# Tuning a nanobody against the MI domain of eIF4G1

Target, the MI domain of rabbit eukaryotic translation initiation factor 4 gamma 1: ELEKKSKAIIEEYLHLNDMKEAVQCVQELASPSLLFIFVRHGIESTLERSAIARERMGQLLHQLLCAGHLSTAQYYQGLYEILELAEDMEIDIPHVWLYLAELVTPIMQEGGVPMGELFREIT

Starting nanobody: EVQLVESGGGLVQPGGSLTLSCAASGFTYIPLVMAWYRQAPGKKRELVAYIILGVVTGYMDSVKGRFTISRDNAKNSVYLQMNSLRAEDTAVYYCAKLAPYSLTLGEEGFGYWGQGTLVTVSS

Predicted starting complex, target first:
Amino acid sequence: ELEKKSKAIIEEYLHLNDMKEAVQCVQELASPSLLFIFVRHGIESTLERSAIARERMGQLLHQLLCAGHLSTAQYYQGLYEILELAEDMEIDIPHVWLYLAELVTPIMQEGGVPMGELFREIT
Amino acid sequence: EVQLVESGGGLVQPGGSLTLSCAASGFTYIPLVMAWYRQAPGKKRELVAYIILGVVTGYMDSVKGRFTISRDNAKNSVYLQMNSLRAEDTAVYYCAKLAPYSLTLGEEGFGYWGQGTLVTVSS
């Protein structure tokens, strides 16, 4: 079951912070047309965790995109499934929009220049 | 169809303030990234500010501390509050929306643009 395997990969990654192992596990799913399920669970599982967990998940999704293992279409499908629910999630997670933005930010590129100077936020 | 309409431009003295507005319509989902660009006569269009999911913001160095981008989801509007205006801020200001499936904040990543609103800072 892809959903159960995705959750297991995510939990191990957030515990061990081993990017290479996580990428390998995603490849072994051999389900490129269903990876939006992995994206959705990755994002969702970090919304009630720490900022570090969200940063690590964003970095994993970015690496999967850069390496070509995750298509842009699959990434956006998983992301927008969460965004459709975000207004309702705000009831239980007041800062959900900030958390989602934290997850997306590492993936956004600006001409090959790190976004640190242009997306600097202050509280 | 996606439409972006800027307003609020005008003539203002150095040190003055203006608020630019961008009324956005034609979306079926929440815009991931909205931005303000500006173009002075004879110069390249440059990124001024961006906002991700209404919460994470970034600014070009020369406007940090003087300009504030914000978004009102209820009115589907994006704003640029411009304070302490200088002559070099004179330009046509454009509202822009990230293209579908774009992963870059570079100019080429923005697929929708308004007609622009002129800001003139002059004694």

The site was a largely hydrophobic, helical surface. The nanobody's CDR1 lay against target Tyr76, Leu79, Trp97 and Val104, while CDR2 covered the area around target Ala101. CDR3 reached target Met108 and a pocket lined by Leu65, Thr72, Tyr75, Tyr76 and Ile107.

All structures and effects on binding were computed predictions, not measurements. Numbering is sequential along each chain and follows no antibody scheme, and every mutation is in the binder.

## 1. Tyr29Arg/Tyr101Glu/Thr104Ser

In CDR1, Tyr29 grazed target Tyr80. In CDR3, Tyr101 rested on target Thr72, Ala73 and Tyr76, and Thr104 just reached Gln109. Predicted affinity rose, and this candidate became the current lead.

Arg29 lay against target Tyr80 and formed a salt bridge with Glu84. Glu101 retained target Ala73 and Tyr76, while Ser104 stayed peripheral. Arginine's long chain and charged tip plausibly suited an aromatic ring beside an acid, though its contribution was not isolated.

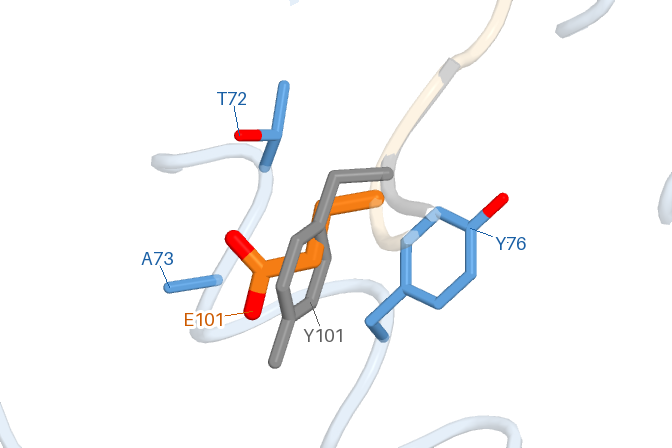
Tyr101Glu, with the old side chain in gray, the new one in orange, and target Thr72, Ala73 and Tyr76 in blue. The close-ups each come from a single predicted structure, whose polar contacts are dashed; the text goes by what most predictions agree on, which may be fewer bonds.

## 2. Ile52Leu/Ser104Thr

Ile52 in CDR2 sat on target Ala101 and Val104, and binder Ser104 brushed target Gln109. The candidate scored level with the current lead and was not kept.

Leu52 had the same partners, and Thr104 hydrogen-bonded to target Glu110. Contacts appeared with target Phe119 and Ile122, but Arg29 lost its salt bridge, so gains and losses may have cancelled.

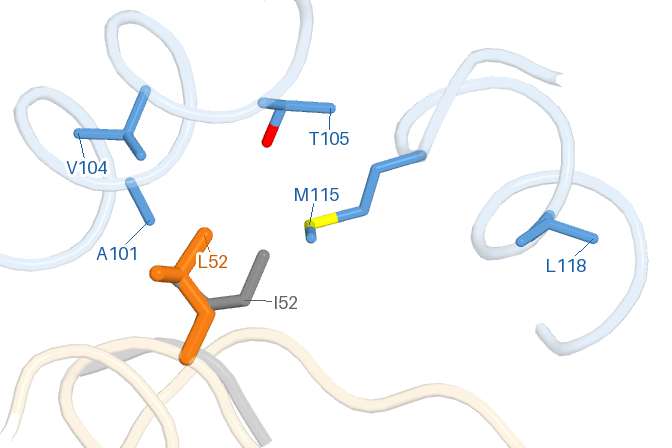
Ile52Leu among target Ala101, Val104, Thr105, Met115 and Leu118.

## 3. Arg29Tyr/Ile52Leu

Binder Arg29 engaged target Tyr80 and Glu84, while Ile52 touched target Ala101 and Val104. Replacing both was predicted to weaken binding.

The pose shifted. Tyr29 still met target Tyr80 but could form no salt bridge, and Leu52 retained only target Ala101. Since Leu52 had been tolerated before, losing arginine was the likelier cause, although candidate 2 had shed the bridge at no net cost.

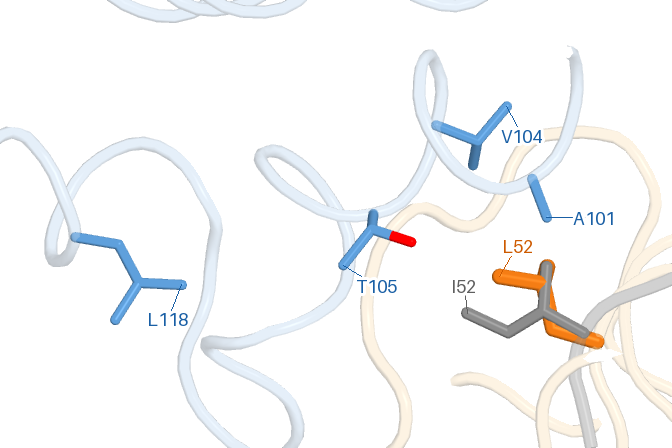
Ile52Leu beside target Ala101, Val104, Thr105 and Leu118.

## 4. Ser104Lys

Binder Ser104 made only glancing contact with target Gln109. With lysine there, predicted affinity hardly moved, and serine stayed.

Lys104 leaned on target Gly112. This position at the rim apparently had room for a long, charged side chain but gained little from it.

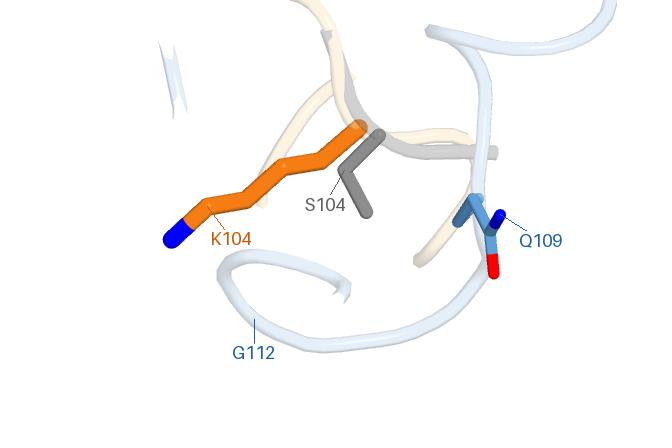
Ser104Lys near target Gln109 and Gly112.

## 5. Pro31Tyr/Leu53Tyr/Tyr59Phe

Leu53 in CDR2 nestled against target Leu83, Leu100 and Ala101. Binder Pro31 and Tyr59 skimmed target Tyr80 and Glu117, respectively. The modelled interface deteriorated.

Tyr53 added target Trp97 and Val104, but neither Tyr31 nor Phe59 found a stable partner. The nanobody moved, and Ile30 lost its backbone hydrogen bond to target Tyr80. The larger ring at 53 may have displaced CDR1, so touching more residues need not mean a better fit.

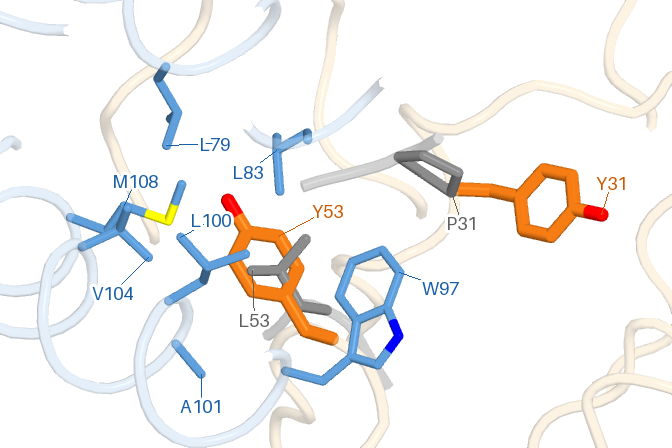
Leu53Tyr and Pro31Tyr with target residues including Leu83, Trp97, Leu100 and Ala101.

## 6. Ile30Lys/Leu32Phe/Ile52Phe

Binder Ile30 contacted target Leu83 and Trp97; Leu32 met target Tyr76, Leu79, Val104 and Met108; and Ile52 covered target Ala101 and Val104. Predicted affinity fell sharply.

In a shifted pose, Lys30 kept the backbone bond to target Tyr80 but lost the hydrophobic packing. Phe32 traded target Val104 and Met108 for Leu83, and Phe52 additionally reached target Phe119. A charge on a greasy patch and crowding by the rings were both plausible causes.

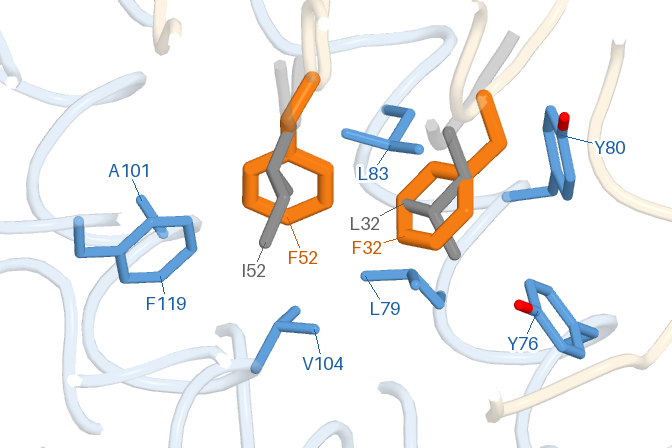
Leu32Phe and Ile52Phe with target residues including Tyr76, Leu79, Leu83, Val104 and Phe119.

## 7. Ser104Leu/Leu105Asn

Next to the lightly engaged Ser104, binder Leu105 lay on target Met108 and shared a backbone hydrogen bond with Gln109. This pair scored far below the current lead.

Asn105 held no consistent contact, and Leu104 moved over to target Ala73 and Tyr76 as the pose changed. The polar asparagine probably removed a hydrophobic anchor, while the new leucine may have drawn the loop elsewhere.

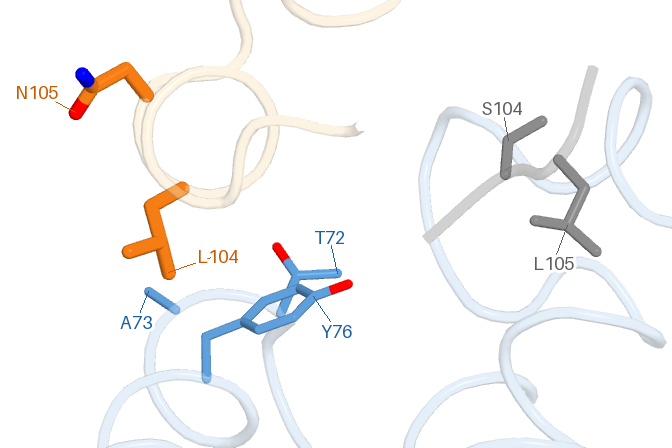
Ser104Leu and Leu105Asn with target Thr72, Ala73 and Tyr76, the old binder superimposed on the new pose.

## 8. Leu32Val/Ile52Leu

Binder Leu32 spanned target Tyr76, Leu79, Val104 and Met108, and Ile52 adjoined target Ala101 and Val104. The modelled interface improved slightly, making this the current lead.

The smaller Val32 touched target Tyr80 instead. Leu52 kept its predecessor's partners and added target Met115, which binder Leu105 now reached too. Modest aliphatic reshaping may have helped the surfaces settle together, but neither mutation could be credited alone.

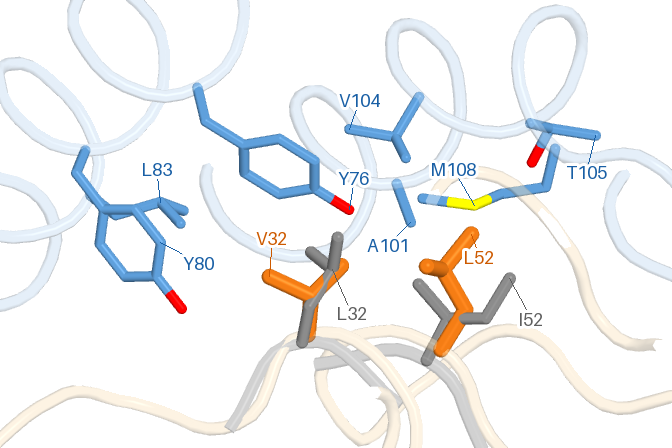
Leu32Val and Ile52Leu with target residues including Tyr76, Tyr80, Ala101, Val104 and Met108.

## 9. Tyr59Asp/Ser102Val

Tyr59 in CDR2 had no stable target contact, while Ser102 in CDR3 made a backbone hydrogen bond to target Tyr76. A large fall in predicted affinity followed.

Val102 preserved that bond, and Asp59 only grazed target Leu118. Elsewhere, binder Val32, Leu52 and Glu101 lost their packing on target Tyr80, Val104 and Tyr76, respectively. The contacts at the mutated positions did not explain so large a drop.

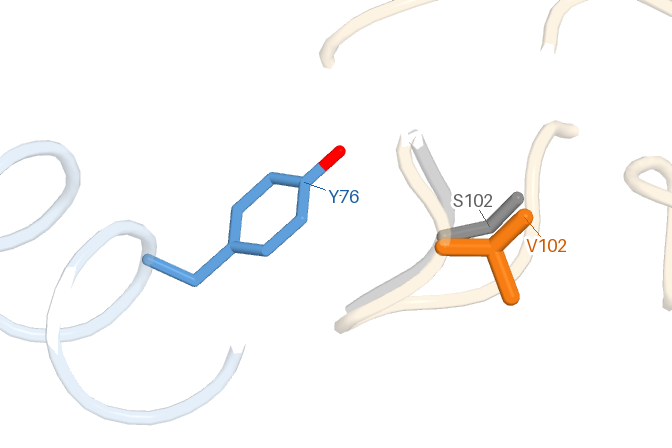
Ser102Val beside target Tyr76.

## 10. Ala99Arg/Glu101Phe/Leu103Phe

Within CDR3, Ala99 had no regular partner and Glu101 touched target Ala73 and Tyr76. Leu103 filled the pocket around target Thr72 and Ile107, pairing its backbone with that of Gln109. The candidate scored below the current lead.

Arg99 remained unengaged. Both phenylalanines kept the existing contacts, and Phe103 added target Met108. However, the Arg29 salt bridge and Ile30's contact with target Trp97 disappeared, so added bulk in CDR3 may have disturbed the fit farther away.

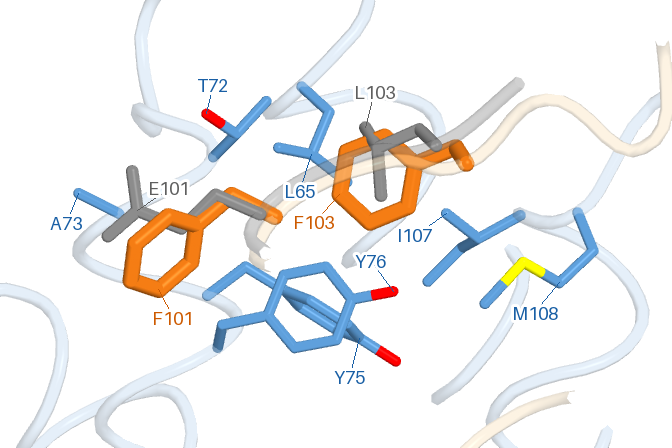
Leu103Phe and Glu101Phe with target residues including Thr72, Ala73, Tyr76, Ile107 and Met108.

## 11. Val32Leu/Glu101Gly

Binder Val32 rested on target Tyr80, and Glu101 on target Ala73 and Tyr76. Predicted binding was essentially unchanged, so the current lead stood.

Leu32 returned to target Leu79 and Val104, while Gly101 scarcely reached the target. The backbone bonds to target Gln109 were lost, perhaps offset by new contacts with its Phe119 and Ile122. The glutamate side chain at 101 appeared dispensable.

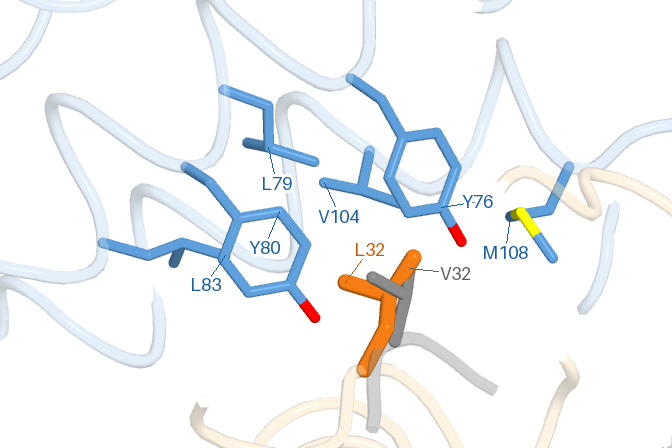
Val32Leu with target residues including Tyr76, Leu79, Tyr80 and Val104.

## 12. Ile30Thr/Tyr50Leu/Val55Trp

Binder Ile30 and Val55 both leaned on target Trp97, and Ile30 also made its backbone bond to target Tyr80. Tyr50 in CDR2 lay against target Met115 and hydrogen-bonded to its backbone. The modelled interface deteriorated severely.

The nanobody could no longer be placed reliably, so new contacts could not be interpreted. Altering both partners of target Trp97 while removing the tyrosine's hydroxyl may have undone too much at once.

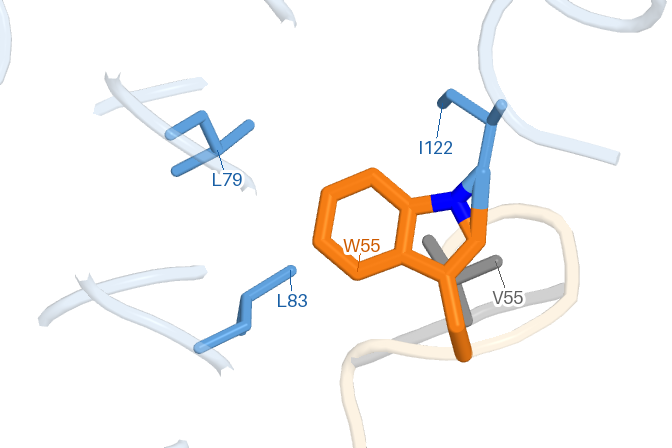
Val55Trp with target Leu79, Leu83 and Ile122, the old binder superimposed on the new pose.

## 13. Ile30Phe/Ser102Asp/Leu103Gln

Binder Ile30 engaged target Tyr80 and Trp97, Ser102 bonded to target Tyr76, and Leu103 occupied the pocket. These mutations were predicted to weaken binding greatly.

In an altered pose, Phe30 touched target Leu83 and Trp97 without the backbone bond. Asp102 lost steady contact, and Gln103 retained only target Thr72. Polar groups are costly to strip of water, which probably made them poor choices in and beside this pocket.

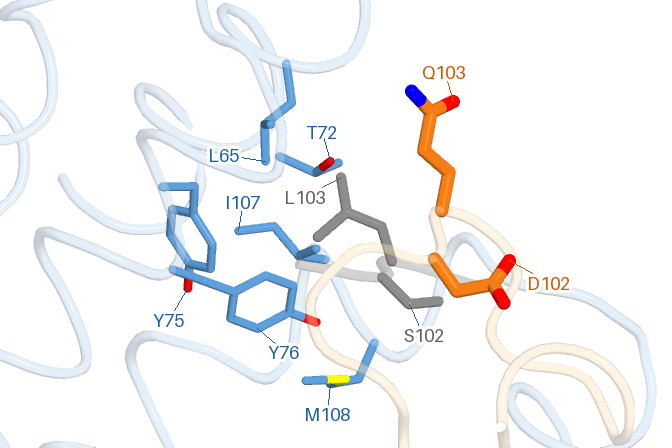
Leu103Gln and Ser102Asp with target Leu65, Thr72, Tyr75, Tyr76, Ile107 and Met108.

## 14. Leu103Ile

Binder Leu103 contacted target Leu65, Thr72, Tyr75, Tyr76 and Ile107, with a backbone bond to Gln109. Swapping it for its isomer raised predicted affinity, and this became the current lead.

Ile103 gave up target Leu65, Tyr75 and Tyr76, kept Thr72, Ile107 and the backbone bond, and added packing against Gln109. Binder Glu101 gained a backbone bond to target Thr72, and Val33 reached target Met108. Branching closer to the backbone may have seated the loop better.

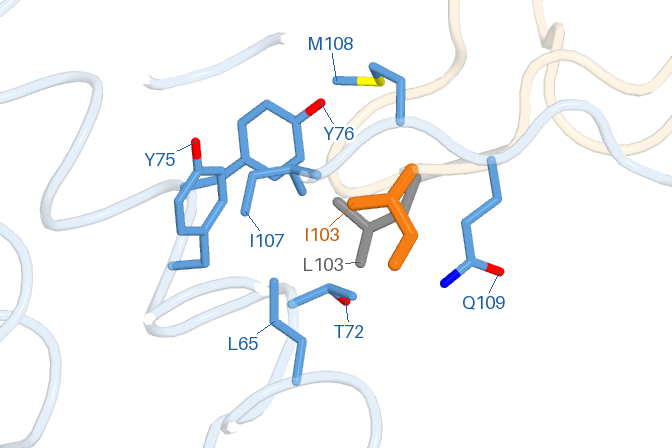
Leu103Ile with target residues including Leu65, Thr72, Tyr76, Ile107 and Gln109.

## 15. Glu101Phe

Binder Glu101 lay on target Ala73 and Tyr76 and made a backbone bond to Thr72. Phenylalanine scored about the same and was not adopted.

Phe101 preserved those interactions and added packing on target Thr72, again suggesting a tolerant position. By inference, candidate 10 had suffered more from Ala99Arg or Leu103Phe.

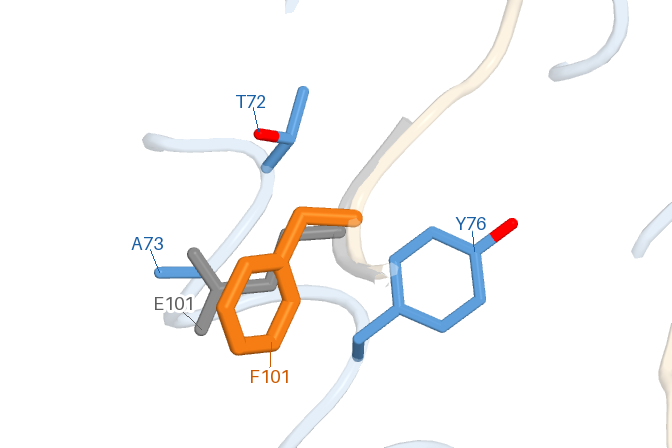
Glu101Phe beside target Thr72, Ala73 and Tyr76.

## The final design and what the predictions favor

Candidate 14 was the best overall and scored far above the start, carrying Tyr29Arg/Leu32Val/Ile52Leu/Tyr101Glu/Leu103Ile/Thr104Ser.

Final sequence: EVQLVESGGGLVQPGGSLTLSCAASGFTRIPVVMAWYRQAPGKKRELVAYILLGVVTGYMDSVKGRFTISRDNAKNSVYLQMNSLRAEDTAVYYCAKLAPESISLGEEGFGYWGQGTLVTVSS

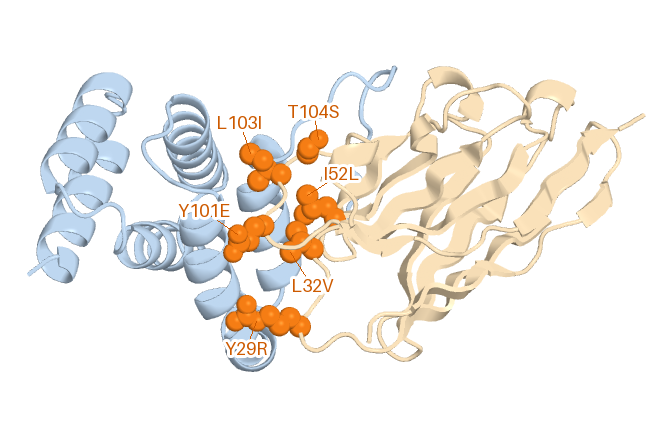
The final complex, with the target pale blue, the binder pale orange and side chains that differ from the start as orange spheres.

The predictions favor medium-sized aliphatic side chains across this surface: binder Ile30 and Val55 on target Trp97, Leu52 and Leu53 around target Ala101, Leu105 on target Met108, and Ile103 against target Thr72 and Ile107. Only Ile103 was isolated as an improvement; the other preferences are inferred from contacts and combined mutations.

Around that core, they favor binder Arg29 near target Glu84, Tyr50 against target Met115, and retaining Ser102, along with backbone hydrogen bonds to target Tyr76, Tyr80 and Gln109. Binder position 32 accepts valine or leucine, 101 tolerates very different side chains, and 104 accommodates several polar ones. They disfavor combinations that crowd the core with new aromatic rings or put polar or charged residues at binder positions 30, 103 and 105.